Client: What surface of the target, a transglycosylase from Clostridiaceae, does my minibinder cover?

Target: MKVICDNCKREFEMSQDKLKEKYLGAMYTEVCYECPYCNQKHLVCVMNTKCRKLKRRIKIKSLRKFKNTNDMDKVLADKDIDNIQKEFKKEMNRINGK

Starting binder: DKEIKKIISTIKEILSSMSEEDIKKFFKGYFGKEIDEKGKSPGEALLEELLSKIKGMSEKERKKELKKFLMELASYAIDIGFNKLLYQWAKNQ

The predicted pose of the binder on its target:
């Protein structure tokens, strides 16, 4: 995704690997990126405690899935992970004004 | 061994879901050196390096090392997948 830095007015490619998370305390984590030219921080969204818990649940279940050698249990895990991801997107939309 | 074959199959599955750049970054972090592809895909080169590393080990040690590698690779891939989720969410804004 191409973006223009509002500080130095330069255009650059913002890719998924440039997203950084910054913990601000018990309530919120910021998701941001930095301009490669002037280092200006740009806020993308915030995650609340519910979002952080959902992210952790996705990771735990995904890791358990890869440890599991039973194909049926992997299919059930994929369905469960997908539902948690939908819940994550719903909560992100709610708290970030979408 | 049936369990070892399944672990390797899972490793291959995870690698097939990753970009070549992400595989190269993981390789550098895990092995501490740049990947040498020698005309192979990054995924093939990574798997070849892993199998070479465990070649002289006992079956018990090979299984232990493969499980360790699998968990580190899976953790890396899951974090990338989550960043993709955030990126897609942000892109639809």
């Amino acid at each position: 995704m191409k973006v223009i830095c509002d500080n130095c007015k330069r255009e650059f490619e913002m890719s998924q690997d440039k997203l950084k998370e910054k913990y601000l305390g018990a309530m919120y984590t910021e998701v941001c990126y930095e301009c490669p030219y002037c280092n200006q921080k740009h806020l993308v969204c915030v995650m609340n405690t519910k979002c952080r818990k959902l992210k952790r649940r996705i990771k735990i279940k995904s890791l358990r899935k890869f440890k599991n050698t039973n194909d049926m249990d992997k299919v059930l895990a994929d369905k469960d992970i997908d539902n948690i991801q939908k819940e994550f997107k719903k909560e992100m939309n709610r708290i970030n004004g979408k | 061994d049936k369990e070892i074959k399944k672990i390797i199959s899972t490793i291959k599955e995870i690698l097939s879901s990753m970009s070549e750049e992400d595989i190269k970054k993981f390789f550098k972090g895990y092995f501490g050196k740049e990947i040498d592809e020698k005309g192979k895909s990054p995924g093939e080169a990574l798997l070849e390096e892993l199998l070479s590393k465990i070649k002289g080990m006992s079956e018990k040690e090979r299984k232990k090392e493969l499980k360790k590698f699998l968990m580190e690779l899976a953790s890396y891939a899951i974090d990338i997948g989550f960043n993709k989720l955030l990126y897609q969410w942000a892109k639809n804004q």

Consultant: It covers the target's helical faces around F66 and F88 and reaches the strands near M1 and V31, mostly with its fourth helix. All structures and binding effects here are computed estimates awaiting experimental confirmation. Each variant is compared with the template, the best binder so far.

Client: I'm deciding whether to order N83E/L86T. N83 grazes target Q16 and L19, and L86 packs on target V31 and F88. Does it bind better or worse?

Consultant: Worse; predicted binding drops. E83 rests on target Q16 and T86 on L19 and V31, but both T86 and binder F82 lose target F88. Uncovering that ring may be the cost.

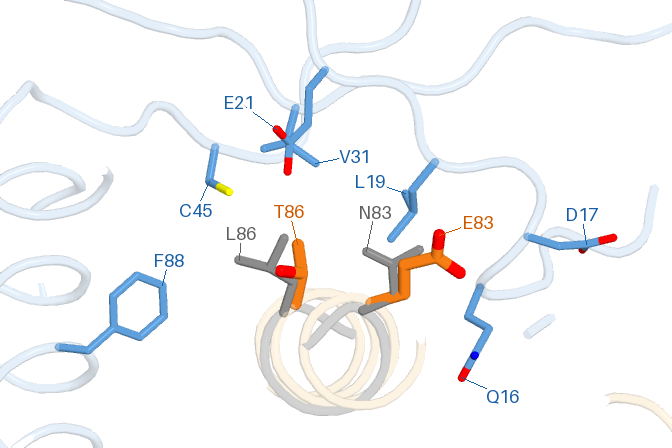
N83E/L86T near target Q16, L19, V31 and F88, with old side chains gray, new ones orange and target residues blue. In every panel, a dashed line is a polar contact in that particular model; the text goes by what most predictions agree on, which may be fewer bonds.

Client: Hypothetically, would K6R/K91A make binding worse or better? K6 hydrogen-bonds to target T69's backbone and pairs with D71, while K91 brushes target M1.

Consultant: Neither, as modelled. R6 only packs on target T69, and A91 has no steady contact, so those polar links seem dispensable.

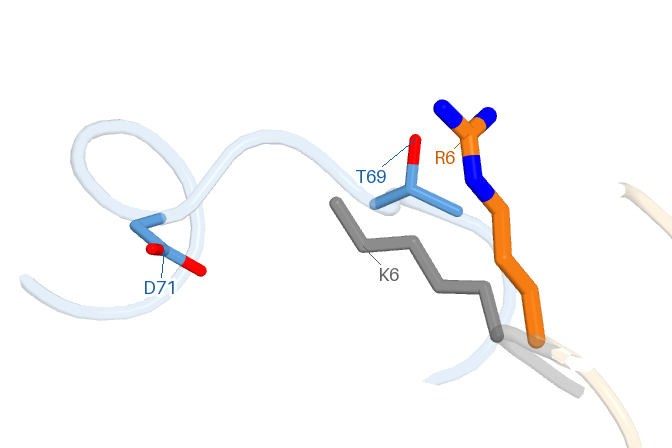
K6R beside target T69 and D71.

Client: Predict how A74V/I78V/L86K/Y87H shifts affinity. On the target, A74 touches F66; I78 touches K59, S62, L63 and F66; L86 touches V31 and F88; and Y87 touches M1 and M14 through Q16.

Consultant: Sharply downward, with no reliable complex predicted. Putting lysine in a greasy site is a plausible cause, but four mutations share the blame.

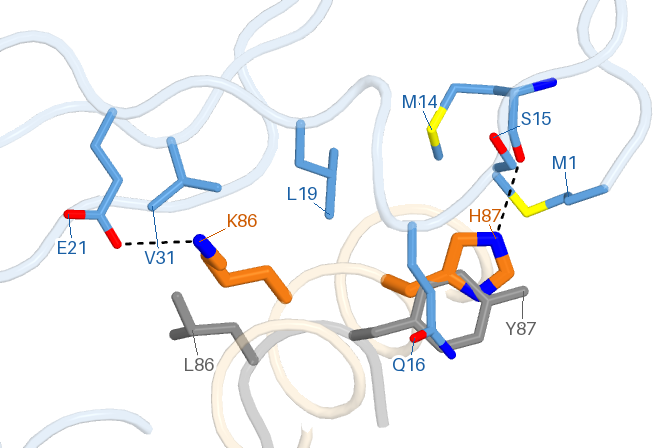
L86K and Y87H near target M1, M14, Q16 and V31.

Client: Does L70F/F82D hurt binding? L70 skims target F66, and F82 lies against target M47, K55 and F88.

Consultant: Yes, badly; the prediction finds no convincing arrangement. Aspartate probably cannot replace a ring among nonpolar groups, though L70F may contribute.

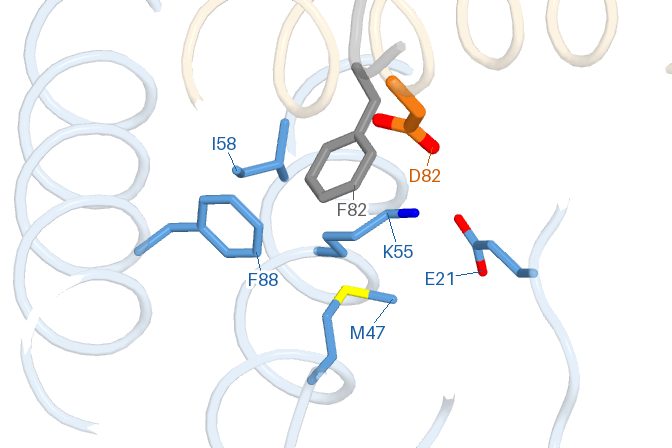
F82D among target M47, K55, I58 and F88.

Client: What would you anticipate from S75R/I78S? S75 hydrogen-bonds to target K59, and I78 spans K59, S62, L63 and F66.

Consultant: Essentially no predicted change. R75 packs on target K59 despite their like charges, while S78 hardly reaches K59 and S62. New packing by binder L85 and W89 on target Q85 and K89 may compensate.

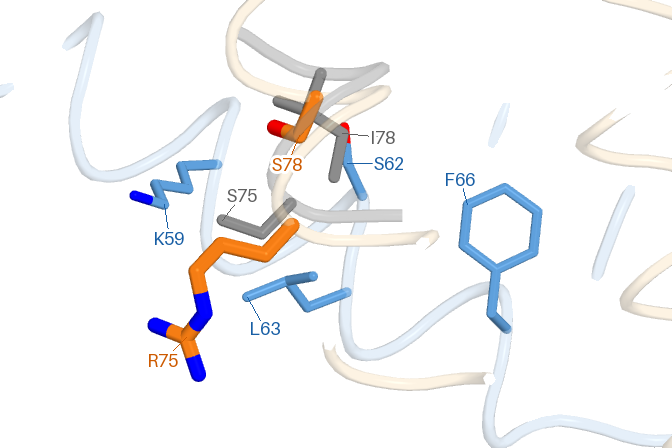
S75R/I78S facing target K59, S62, L63 and F66.

Client: Would I78L/L86M bind better or worse? It alters the residues against target K59 to F66 and against V31 and F88.

Consultant: About the same, by prediction. L78 keeps target S62 and L63, and M86 touches V31 and C45. Both remain hydrophobic, which may explain the tolerance.

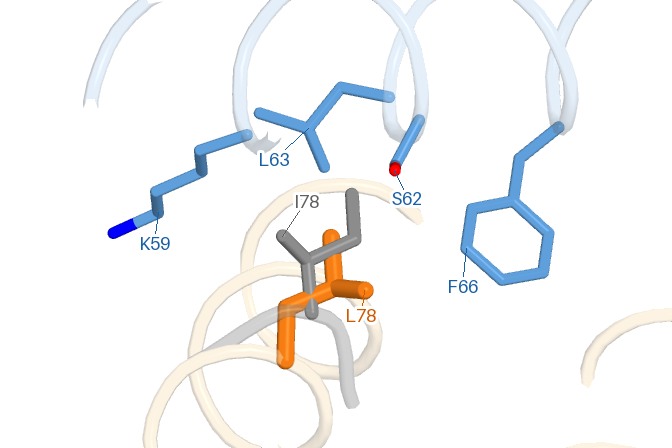
I78L against target K59, S62, L63 and F66.

Client: Suppose I make A74E/I78Y, where both old residues touch target F66. Worse or better?

Consultant: Far worse in the model, with no dependable placement. A charge beside the target's ring and a bulky tyrosine could each disrupt the fit between helices.

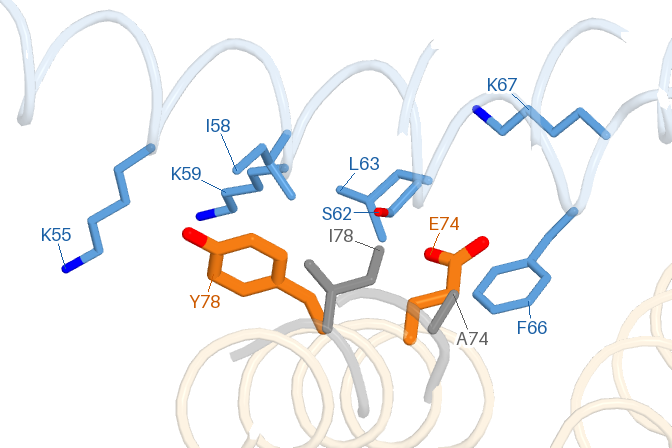
A74E/I78Y near target K59, L63 and F66.

Client: Which way does L70Y/S75N/L86M/Q93K move affinity? L70 grazes target F66, S75 bonds to target K59, L86 touches target V31 and F88, and Q93 bonds to target K98.

Consultant: Downward, as computed. Y70 packs on target F66, N75 on K59 and L63, and M86 on V31 and F88, while K93 scarcely meets K98. Lost hydrogen bonds may matter, as may binder D22 nearing the like-charged target E13.

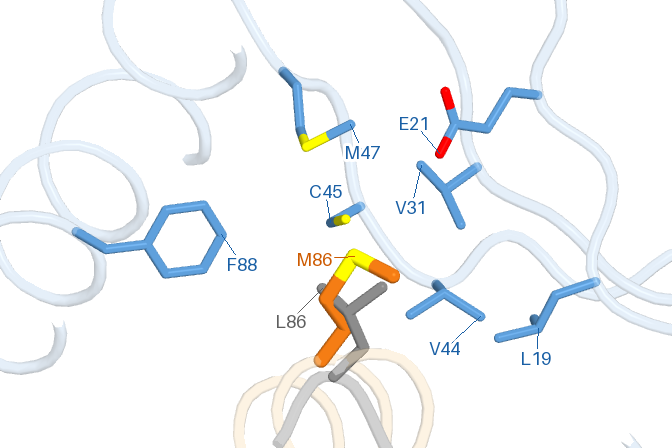
L86M near target V31, C45 and F88.

Client: Is T10I/I78P/F82Q/N83D harmful? T10 and I78 touch target F66, F82 touches target M47, K55 and F88, and N83 brushes target Q16 and L19.

Consultant: Yes, severely; no credible complex is predicted. Proline probably distorts the binder's fourth helix, and losing the F82 ring may compound that.

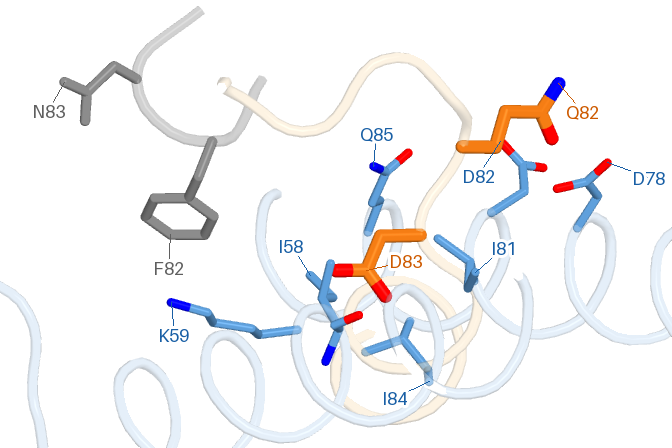
F82Q and N83D, with the variant laid onto the template's pose, near target I58, K59, I81 and Q85.

Client: What do you expect of L85R/L86G/Y87F/Q93Y? On the target, L85 touches F88 and K89, L86 touches V31 and F88, Y87 bonds to M1's backbone, and Q93 bonds to K98.

Consultant: A steep predicted decline, with no trustworthy pose. Removing both leucines likely strips nonpolar cover from target F88, and glycine tends to loosen helices.

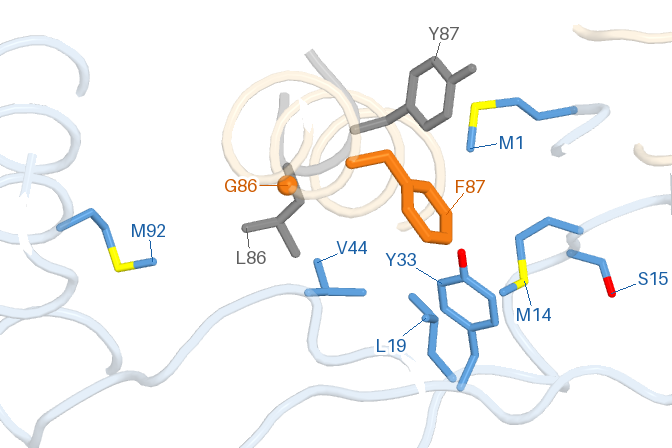
L86G and Y87F near target M1, M14, L19 and V44.

Client: Before I order K6Y/K25L/S75E/F82Y, is it better or worse? K6 contacts target T69 and D71, K25 pairs with target D17, S75 bonds to target K59, and F82 touches target M47, K55 and F88.

Consultant: Worse, in the prediction. Y6 bonds to target K74 and E75 pairs with K59, but L25 loses D17 and Y82 loses M47. Binder L85 and L86 also lose target F88 and V31, respectively, so weaker packing may outweigh the new polar links.

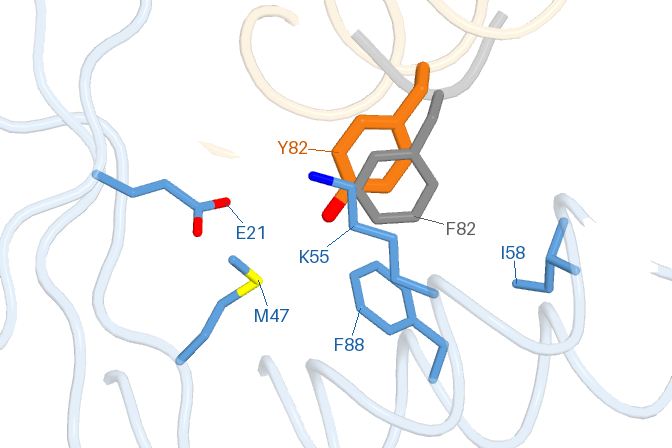
F82Y beside target M47, K55 and F88.

Client: Would K84N/A90H weaken or strengthen binding? K84 rests on target Q16, and A90 barely reaches target V44.

Consultant: Strengthen it, by prediction, so this becomes the template. N84 touches target M1, and H90 packs on V44 and hydrogen-bonds to its backbone. Histidine plausibly spans a gap to that strand, though binder D22 and K25 also gain bonds to target Q16 and S15, and neither mutation is tested alone.

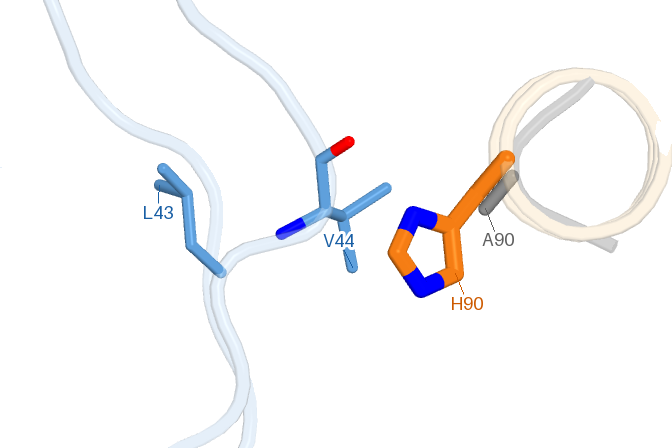
A90H beside target L43 and V44.

Client: Predict the shift for D22E/M71R/F82Y/L85I. On the target, D22 contacts S15 and Q16, M71 touches L63 and K67, F82 touches K55 and F88, and L85 touches Q85, F88 and K89.

Consultant: Predicted affinity falls steeply. Y82 keeps its contacts, but E22 has no steady partner, R71 only skims target L63, and I85 loses target F88. The interface probably loosens in several places at once.

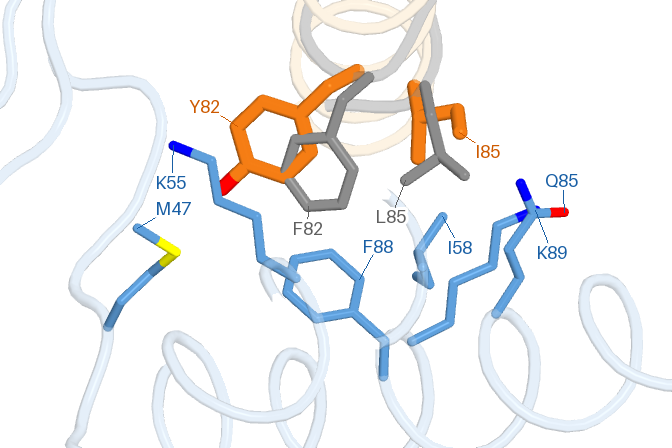
F82Y and L85I near target K55, Q85, F88 and K89.

Client: Does E21Y/Y87H hurt? E21 touches target S15, and Y87 now lies on target M1, V3, M14 and Y33.

Consultant: Yes, predicted binding suffers. Y21 adds target E13, but H87 keeps only M1 and V3, and binder D22 and K25 lose their bonds to target Q16 and S15. Histidine may be too polar for this patch.

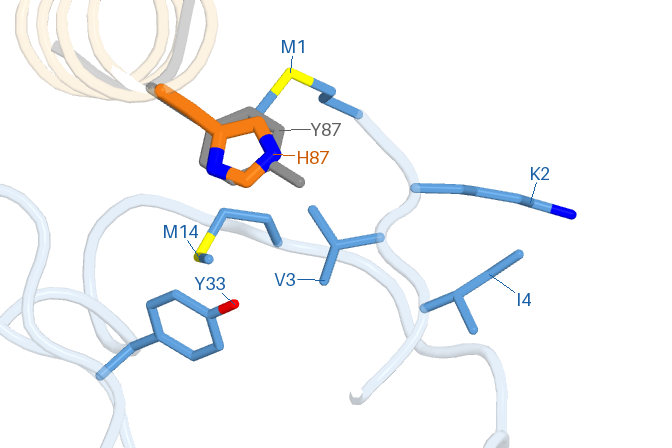
Y87H near target M1, V3, M14 and Y33.

Client: What outcome would K67M/L85M give? Binder K67 has no steady contact, and L85 touches target Q85, F88 and K89.

Consultant: Essentially no modelled change. Binder M67 reaches target K67, and M85 retains target F88 and K89, while binder D22 loses its contacts. Gains and losses seem to cancel.

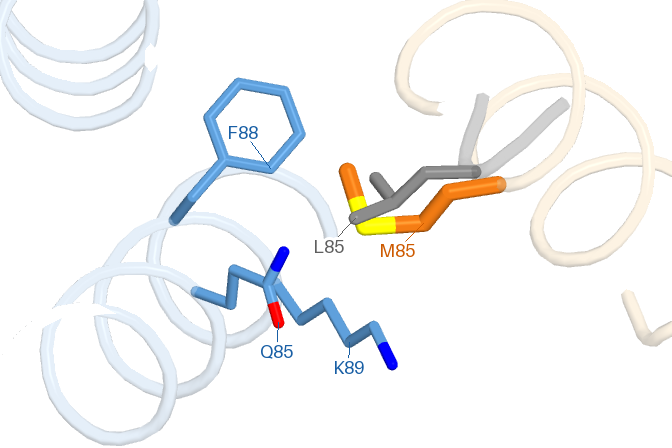
L85M beside target Q85, F88 and K89.

Client: Is I78P/D79N a better or worse order than the template? I78 touches target K59, S62 and L63, and D79 touches target Q16 and pairs with K59.

Consultant: Far worse, with no reliable pose predicted. Proline likely breaks the helix's backbone hydrogen bonding, and asparagine cannot form the salt bridge.

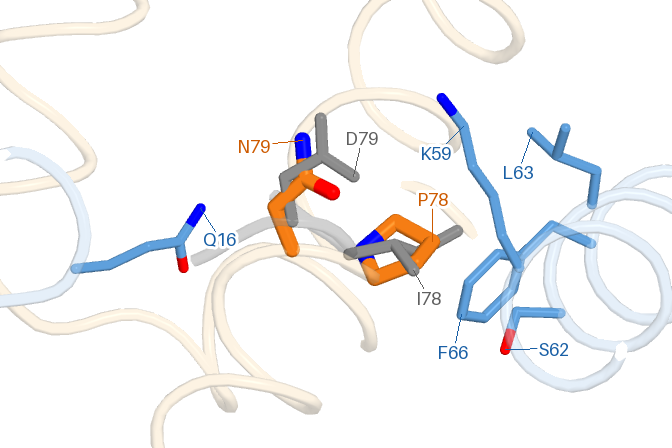
I78P/D79N near target Q16, K59, S62 and L63.

Client: Hypothetically, is K5E/K25R/K67M/Y87L worse or better? Binder K5 and K67 lack steady contacts, K25 bonds to target S15 and pairs with D17 close to K18, and Y87 covers target M1, V3, M14 and Y33.

Consultant: Better, as computed, making it the new template. E5 stays free, R25 pairs with target D17, M67 touches target K67, and L87 settles on target M14, S15, Q16 and L19. Binder D22 and N83 bond to target Q16. Leucine may let this region fit more closely, but its share is not isolated.

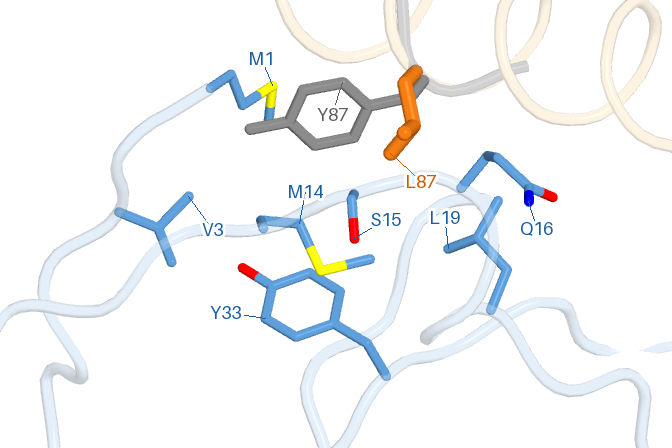
Y87L near target M14, S15, Q16 and L19.

Client: In which direction does D79E/N83L push affinity? D79 pairs with target K59, and N83 bonds to target Q16's side chain and backbone and touches L19.

Consultant: Downward; affinity likely drops. E79 pairs with target K55 and K59, and L83 packs on M14, S15 and L19. But leucine's side chain cannot hydrogen-bond, and binder D22 and R25 lose target Q16 and D17, suggesting this polar network matters.

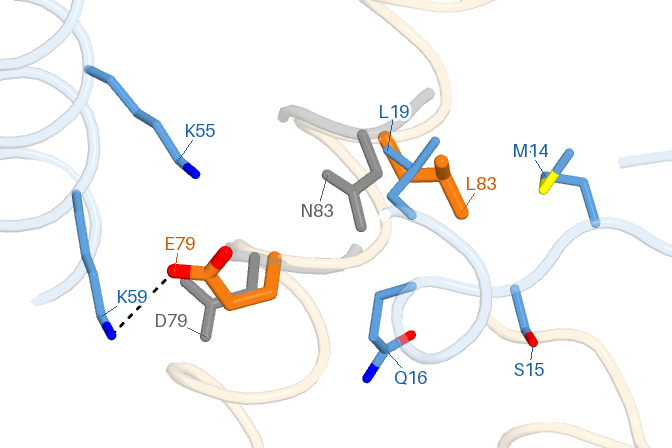
D79E/N83L near target Q16, L19, K55 and K59.

Client: Does M71Y/I78Q/F82W/L87Q hurt? On the target, M71 touches F66 and K67, I78 spans K59 to F66, F82 touches M47, K55 and F88, and L87 covers M14 to L19.

Consultant: Yes, greatly; no convincing complex is predicted. Two packing residues grow and two turn polar, which probably spoils the fit.

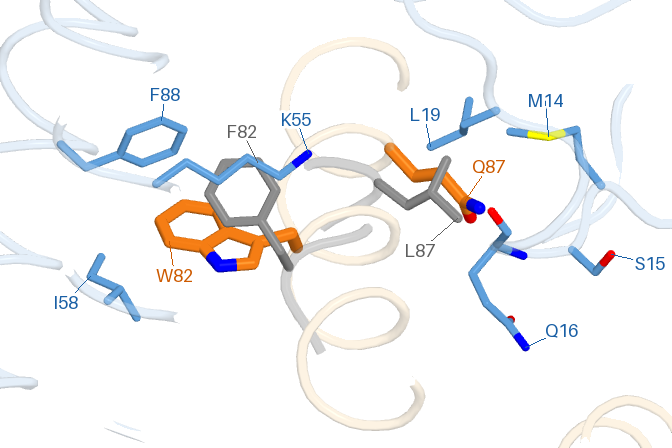
F82W and L87Q near target M14, L19, K55 and F88.

Client: Which design comes out best overall?

Consultant: The one carrying K5E/K25R/K67M/K84N/Y87L/A90H, predicted to bind far better than the start, with a confidently modelled interface.

Final binder: DKEIEKIISTIKEILSSMSEEDIKRFFKGYFGKEIDEKGKSPGEALLEELLSKIKGMSEKERKKELMKFLMELASYAIDIGFNNLLLQWHKNQ

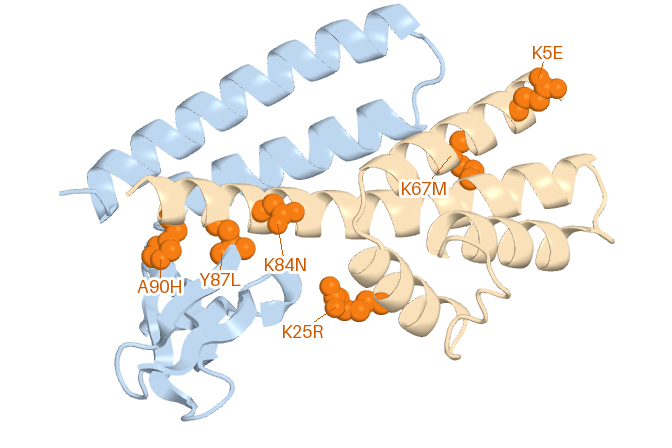
The final complex, with the target pale blue, the binder pale orange and side chains that differ from the start as orange spheres.

Client: So what does this target want from a binder?

Consultant: The predictions favor nonpolar cover for target F66 from binder I14, M71, A74 and I78, and for target F88 from F82, L85 and L86, with W89 against target C45 and M92. Methionine appears tolerated at binder 85 and 86, and leucine or even serine at 78, each alongside another mutation. The favored design also has leucine at 87 near target M14 and L19, and histidine at 90 bonding to target V44's backbone.

Around that core, they favor polar partners: binder D22 and N83 for target Q16, R25 for target D17, and D79 for target K59. They argue against proline at binder 78, replacing F82, and charged or small residues at 86, though all of this rests on combined mutations.